Client: A serine in one of the target's loops is modelled taking hydrogen bonds through both side chain and backbone. It belongs to a DUF5640 domain-containing protein from Alphaproteobacteria, possibly shown here as one domain: MRSWLAVSGAVLTLFALSGGGAMAEPVSSIGEVAGSWQSKSGVLTLEIRQDGTFSVTYPSATRNGVAKLIDGALVLPFSNNQGELKLGWNSGALEGSYIIDIVTGPLRIERVANKD

My starting minibinder has 67 residues: SEKEEIEKLEEELLRKIREYAKENGFSDEEVKIIEDIFRYLVKKLAKNPKIVKTIFLKVKLFIDYLQ

Predicted structure:
């Protein structure tokens, strides 16, 4: 089962547009998530500033916007309307889903060396 | 060039796929099938490099999420 799930996940990532299924705890304020974040490989990074603005960077683009808290979820809609991140707390990381262009998927990011 | 950039991304991702499959006990035959499917999809999509880069991002983020 695990082996086929991993194989299916790799193939489905190339074809599927499914959103991520994350179990997450509420985010209480923008201040608690301000800082620098990245996925495990660093292919996606996120900067959330104290004023609530954010920047998401991945190899093909940098996207910006203003963070929102909606029903305990951290919602990061891109100002160009071509995507968003929706995140919550999970074991000290932010976990949830992304929409980037026409592609969606699960996302987990961890805080980069704390500069706060 | 974009063609060279896409080829480098393809090779990097195939290496990651092989590493992941080895760690999870996939047979050499299963790995080859996955690689063949991936190469076919890259070839089919290569004329639209933005879409190819977005799909590579999706695969990298999924691999990150599993680890």
């Amino acid at each position: 089962m695990r082996s086929w799930l991993a194989v299916s996940g790799a193939v489905l990532t190339l074809f599927a547009l499914s959103g991520g299924g994350a179990m997450a705890e509420p985010v209480s304020s923008i201040g608690e998530v301000a800082g620098s974040w990245q996925s495990k490989s660093g292919v996606l990074t996120l900067e959330i500033r104290q004023d609530g603005t954010f920047s998401v960077t991945y190899p093909s683009a940098t996207r910006n916007g203003v963070a929102k808290l909606i029903d305990g979820a951290l919602v990061l809609p891109f100002s160009n309307n071509q995507g968003e991140l929706k995140l919550g707390w999970n074991s000290g990381a932010l976990e949830g889903s992304y929409i980037i262009d026409i592609v969606t998927g699960p996302l987990r990011i961890e805080r980069v060396a704390n500069k706060d | 060039s974009e063609k060279e950039e896409i080829e480098k991304l393809e090779e990097e991702l195939l290496r990651k796929i092989r590493e992941y499959a080895k760690e999870n006990g996939f047979s050499d035959e299963e790995v080859k099938i996955i690689e063949d499917i991936f190469r076919y999809l890259v070839k089919k999509l290569a004329k639209n490099p933005k879409i190819v880069k977005t799909i590579f991002l999706k695969v990298k983020l999924f691999i990150d999420y599993l680890q």

Consultant: That serine is the target's S41, met by the binder's third helix. Every structure and binding verdict here is computed from a model, not measured. Each round mutates the running best and is compared with it.

Client: Binder Y20 and I55 make no steady contact, while L61 nestles among target V43, L44, Y98 and L107. Rate Y20D, I55V and L61R together: helps, hurts, or neutral?

Consultant: Hurts, by prediction, and no reliable pose emerges. Burying arginine's charge in that hydrophobic patch is a plausible cause, though it isn't tested alone.

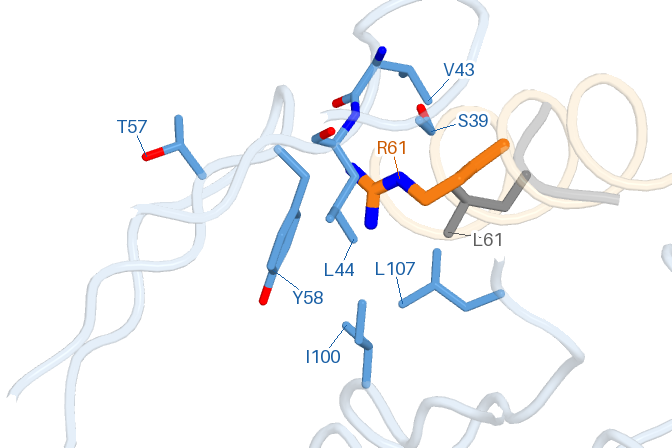
L61R overlaid on the earlier pose near target V43, L44 and L107, with the old side chain gray, the new orange and target residues blue. The close-ups each come from a single predicted structure, whose polar contacts are dashed; the discussion ignores those that don't recur across predictions.

Client: F38, in helix 2, has no steady target contact. Does F38V improve binding?

Consultant: Yes, a large predicted improvement, making it the running best. Valine makes no steady contact either, but the pose shifts: binder K50 forms a salt bridge with target D101, and binder T54 meets target I100 and D101. Perhaps the smaller side chain lets the helices settle differently.

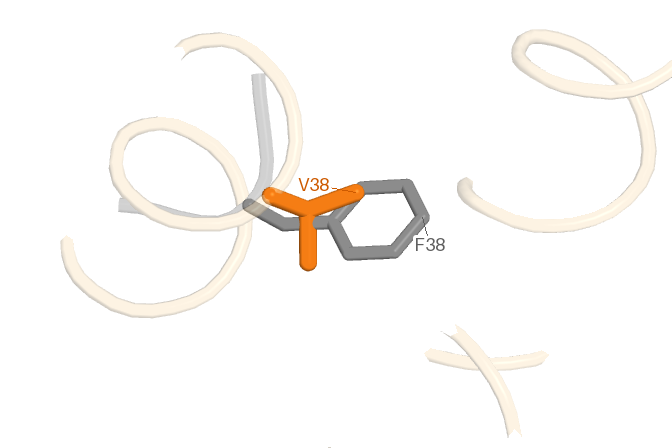
F38V, with the old binder overlaid on the new pose and no target residue near enough to draw.

Client: F62, in helix 3, rests against target F15. Your call on F62Y: keep, cut, or indifferent?

Consultant: Cut; predicted binding worsens sharply. Tyrosine lies against target P106 instead, and binder Q67 loses its hydrogen bond to target R2. That hardly explains so large a drop.

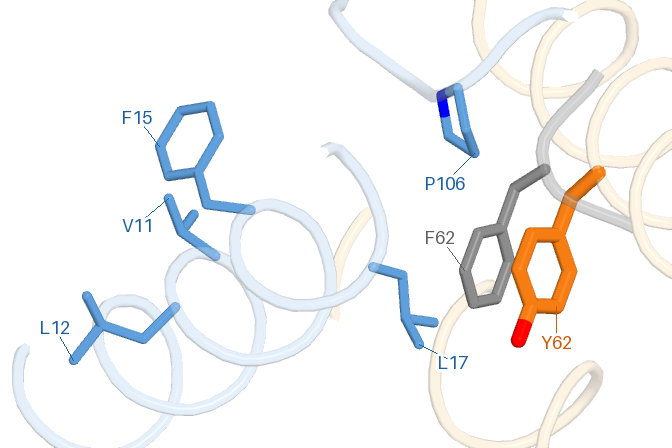
F62Y with target V11, F15 and P106.

Client: I37, in helix 2, touches target L12. How does I37M rate?

Consultant: Neutral, in the model. Methionine touches target L12 and F15, apparently an even trade between hydrophobic side chains.

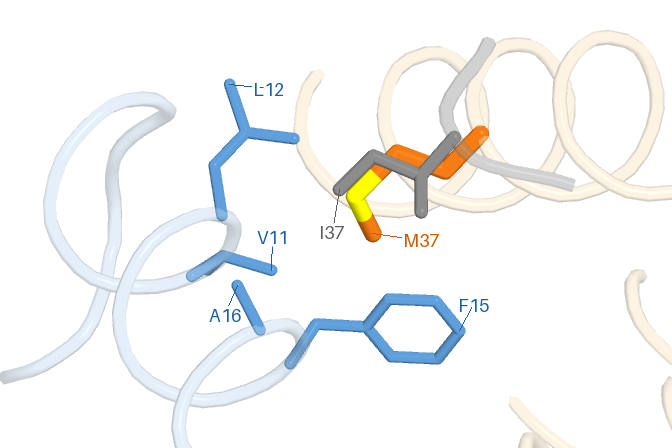
I37M with target L12 and F15.

Client: T54, in helix 3, contacts target I100, D101 and V103, hydrogen-bonding to D101. Is T54L an improvement?

Consultant: No; predicted binding is neither better nor worse. Leucine retains target D101 and V103, and its greasy bulk may offset the lost hydrogen bond.

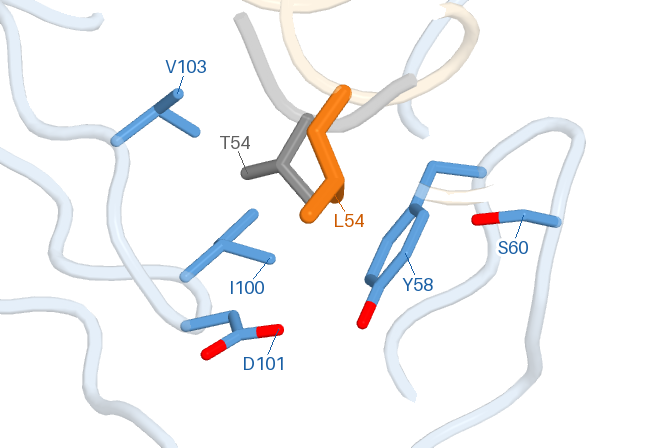
T54L with target I100, D101 and V103.

Client: Binder Y65 hydrogen-bonds to target E95 and lies across P106, L107 and R108. Pair Y65K with T54Y, at that threonine by target D101: keep or cut?

Consultant: Cut; predicted binding is far worse, with no trustworthy pose. Lysine lacks the broad ring, and tyrosine may crowd position 54. Either could be responsible.

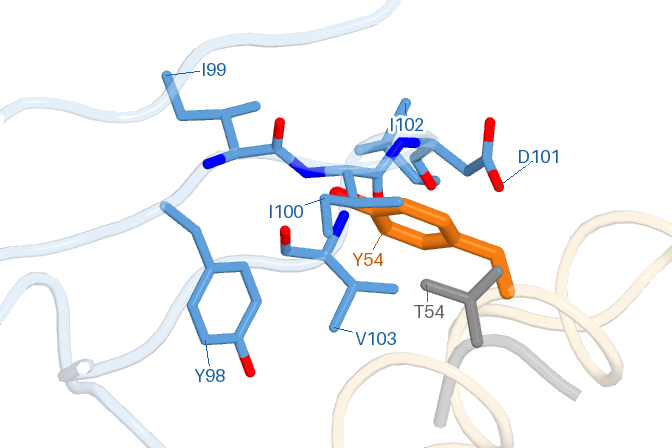
T54Y overlaid on the earlier pose near target I100, D101 and V103.

Client: Binder I55 grazes target V103, D64 hydrogen-bonds to target S39 and S41, and Q67 bonds to target R2 and touches K40. Rate I55L, D64R and Q67W.

Consultant: They hurt badly in the prediction, leaving the pose uncertain. I suspect long, positive arginine cannot replace aspartate beside the serines and target K40, but the mutations aren't separated.

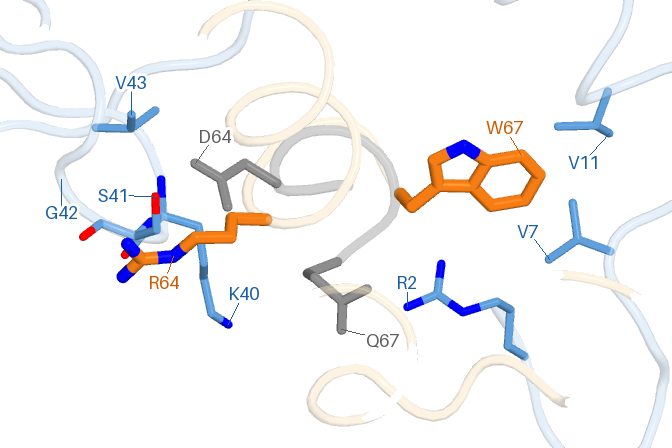
D64R and Q67W overlaid on the earlier pose near target R2, K40 and S41.

Client: K53, in helix 3, only brushes target S60. Does K53L improve things?

Consultant: No; computed binding is level. Leucine settles against target P59 and S60, and binder F56 reaches that proline, but Q67's bond to target R2 goes, possibly cancelling the gain.

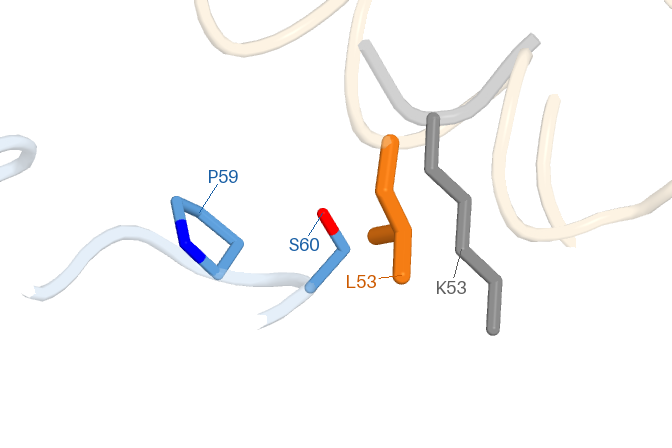
K53L with target P59 and S60.

Client: Binder I33 touches target L12. K58 touches target F15 and V103 and bonds to T104's backbone. Your call on I33K with K58Q?

Consultant: Cut; predicted binding falls steeply. Glutamine retains target V103 and T104, but position 33 loses contact and the pose shifts, breaking binder K50's salt bridge. The blame can't be assigned.

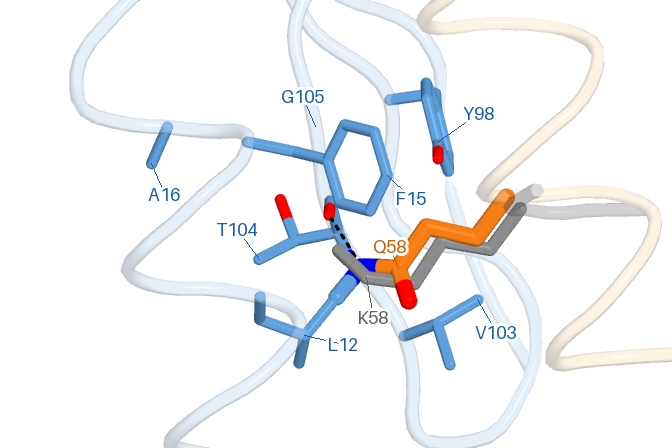
K58Q with target F15, V103 and T104.

Client: Binder K53 still brushes target S60, K58 holds V103 and T104, and K60 leans on target V43. Rate K53L, K58Q and K60M together.

Consultant: The trio helps predicted binding and becomes the running best. L53 covers target P59 and S60, Q58 keeps its backbone bond, and M60 stays on target V43. The pose shifts, losing the salt bridge but bonding binder Y20 to target S41's backbone. Uncharged side chains probably suit this largely hydrophobic surface, though none earns sole credit.

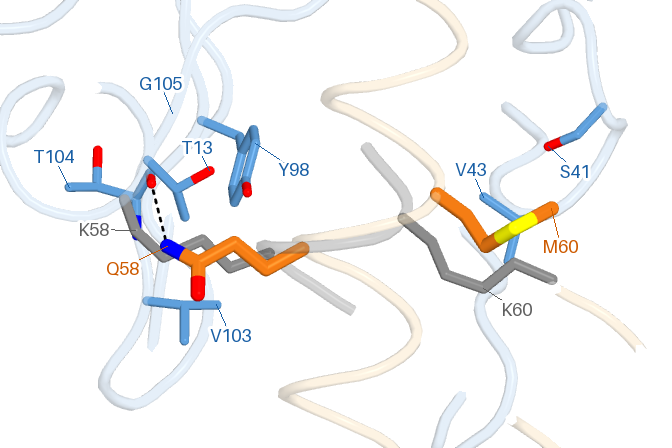
K58Q and K60M with target V43, V103 and T104.

Client: Binder N24 bonds to target K40, L41 has no steady contact, and L61 fills the patch around target Y98. Are N24Q, L41D and L61F an improvement?

Consultant: No, a large predicted regression. Q24 and F61 keep their partners and D41 skims target residues 9 to 12, but the pose shifts and binder D64 loses its bonds to target S39 and S41's backbone. A bulkier 61 or charged 41 might displace it.

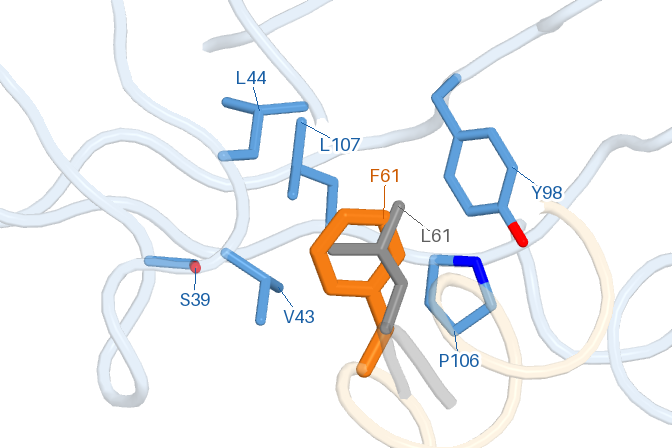
L61F with target V43, L44, Y98 and L107.

Client: Neither E30, in helix 2, nor F62 now contacts the target steadily. E30M with F62Y: keep, cut, or indifferent?

Consultant: Indifferent; predicted binding is flat. M30 makes no steady contact, and Y62 meets target V11 and P106 without evident benefit.

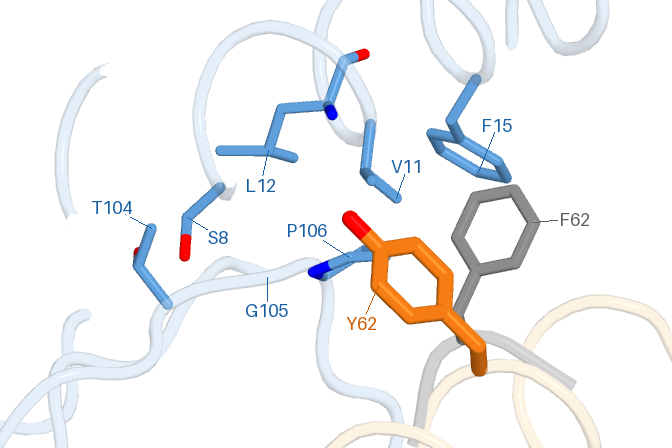
F62Y with target V11 and P106.

Client: Binder loop residue F26 has no steady contact, Q58 holds target V103 and T104, and D64 grips the serine loop. Rate F26Y, Q58W and D64S.

Consultant: They hurt predicted binding. Y26 stays unengaged, W58 loses the bond to target T104, and S64 bonds only to target S41. Binder Y20's backbone bond also disappears. The thinner hydrogen bonding is the likely cost.

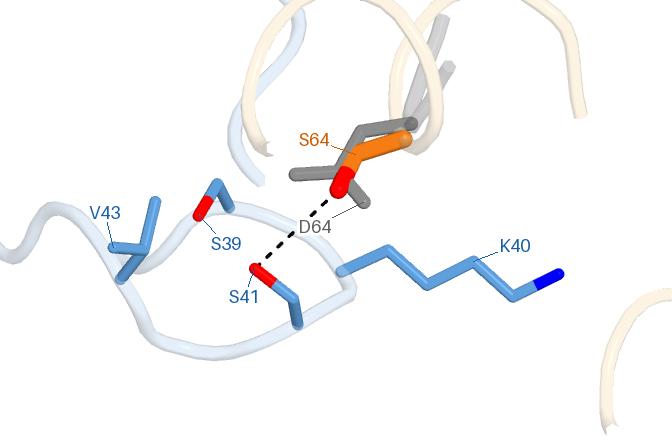
D64S with target S39, K40 and S41.

Client: Binder E30, I37 and F62 currently lack steady contacts. Do E30K, I37V and F62Y improve binding?

Consultant: No; the prediction hardly moves. K30 stays unengaged, V37 meets target F15, and Y62 meets target L12, A16 and P106. Contacts with that target helix seem to count for little.

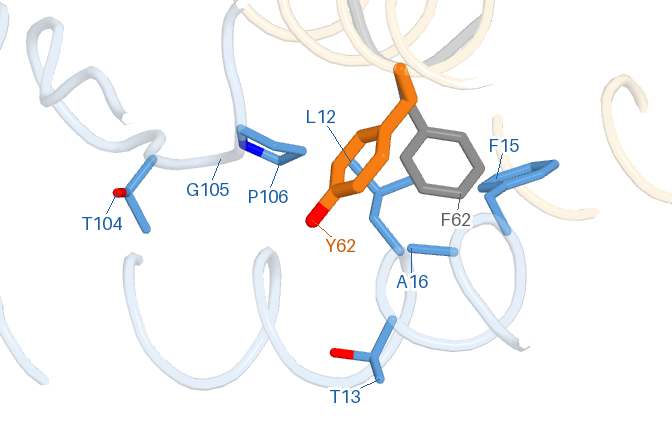
F62Y with target L12, A16 and P106.

Client: Binder E30 and L41 lack steady contacts, while Y65 spans target E95 and P106 to R108. Your call on E30M, L41I and Y65A?

Consultant: Cut; computed binding is much worse. The pose shifts, I41 touches target V7, and A65 retains only target P106. Since E30M was tolerated earlier, I suspect the missing ring and hydroxyl, though L41I may contribute.

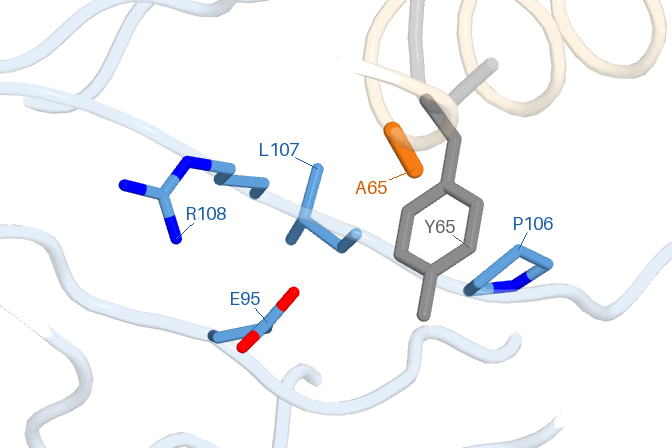
Y65A with target E95, P106, L107 and R108.

Client: I33, in helix 2, now has no steady contact. Rate I33K alone.

Consultant: Neutral, as predicted here. Lysine finds no partner either, so this pose probably asks little of the position.

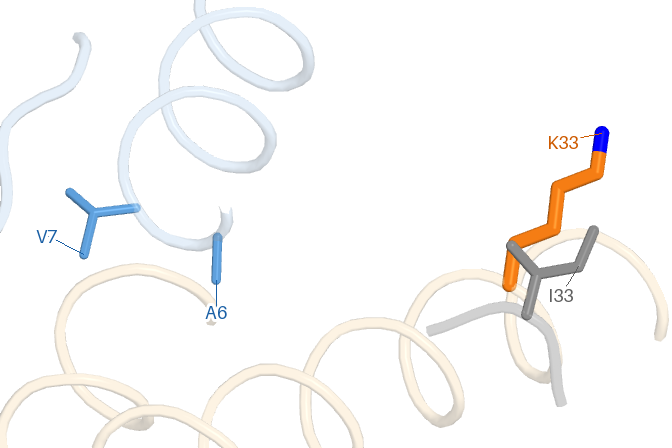
I33K with target A6 and V7.

Client: Binder L41 has no steady contact, and T54 now touches only target V103. Does L41K with T54L improve binding?

Consultant: Yes, a predicted improvement, and the new running best. K41 makes no steady contact, while L54 touches target D101 and V103. Threonine's hydrogen bond is already gone, so leucine may now add packing at little cost, but lysine could matter too.

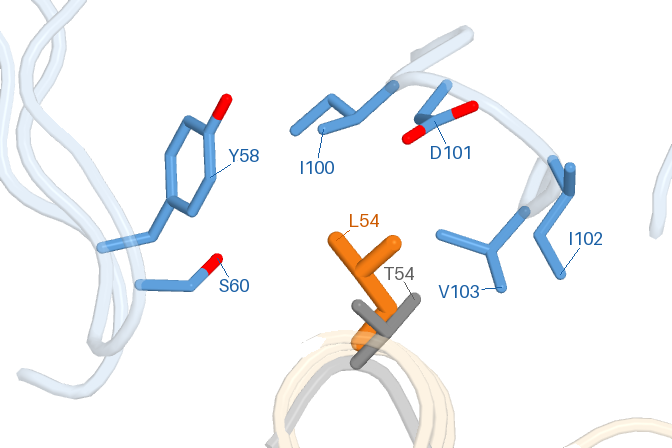
T54L with target D101 and V103.

Client: Binder F62 now rests on target L14. F62Y on this design: keep, cut, or indifferent?

Consultant: Indifferent; modelled binding is flat, although tyrosine bonds to the backbone of target G9 and A10 and touches T13. Its partners keep changing between designs, suggesting it has no fixed site.

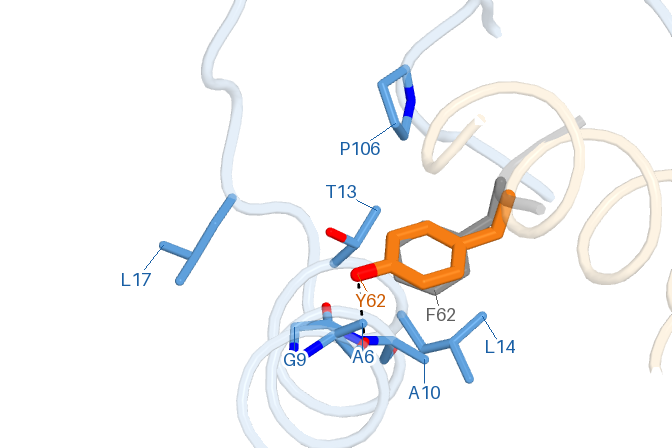
F62Y with target G9, A10 and T13.

Client: Binder D64 still bonds to target S39 and S41 and touches K40. Rate D64T.

Consultant: It hurts greatly, by prediction. Threonine makes no steady contact, and the binder adopts a different pose. This lone mutation suggests that aspartate's carboxylate, accepting hydrogen bonds from the loop, anchors the arrangement.

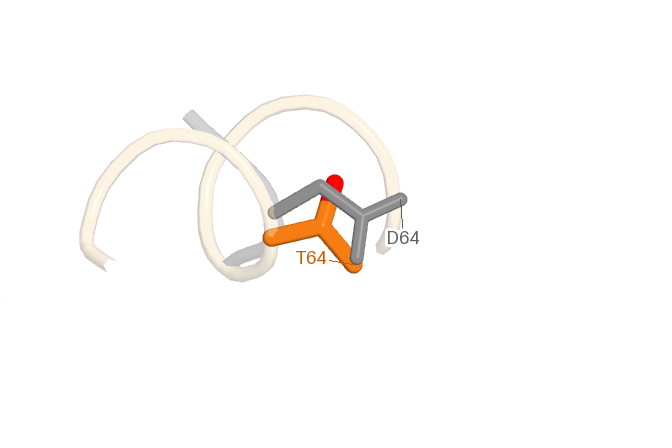
D64T, with the old binder overlaid on the new pose and no target residue near enough to draw.

Client: Which design comes out best?

Consultant: The one carrying F38V, L41K, K53L, T54L, K58Q and K60M. It has a confidently modelled interface and is predicted to bind far better than the start: SEKEEIEKLEEELLRKIREYAKENGFSDEEVKIIEDIVRYKVKKLAKNPKIVLLIFLQVMLFIDYLQ

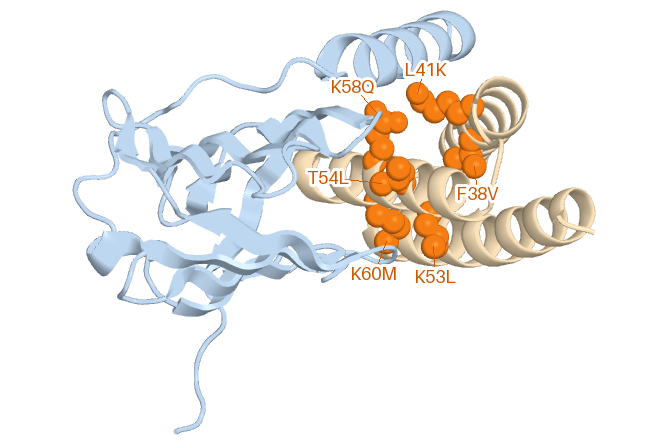
The final complex, target pale blue and binder pale orange, with side chains that differ from the start as orange spheres.

Client: So what does this target want?

Consultant: The predictions favor a binder led by helix 3. The clearest requirement is aspartate at 64 for target S39 and S41, with binder Y20 and N24 also bonding to that loop. Combined mutations point to leucine at 61 for the patch around target Y98, and tyrosine at 65 for target E95 and P106 to R108.

Alongside these, they favor hydrophobic binder residues at 53, 54, 56, 57 and 60, covering target V43, P59, I100 and V103, and a hydrogen-bond donor at 58 for target T104's backbone. Valine beats phenylalanine at binder position 38, apparently indirectly.

Avoid replacing D64 or Y65, and be wary of charge or extra bulk at 61. Extra contacts from binder positions 37 and 62 to the target's N-terminal helix bring no predicted gain.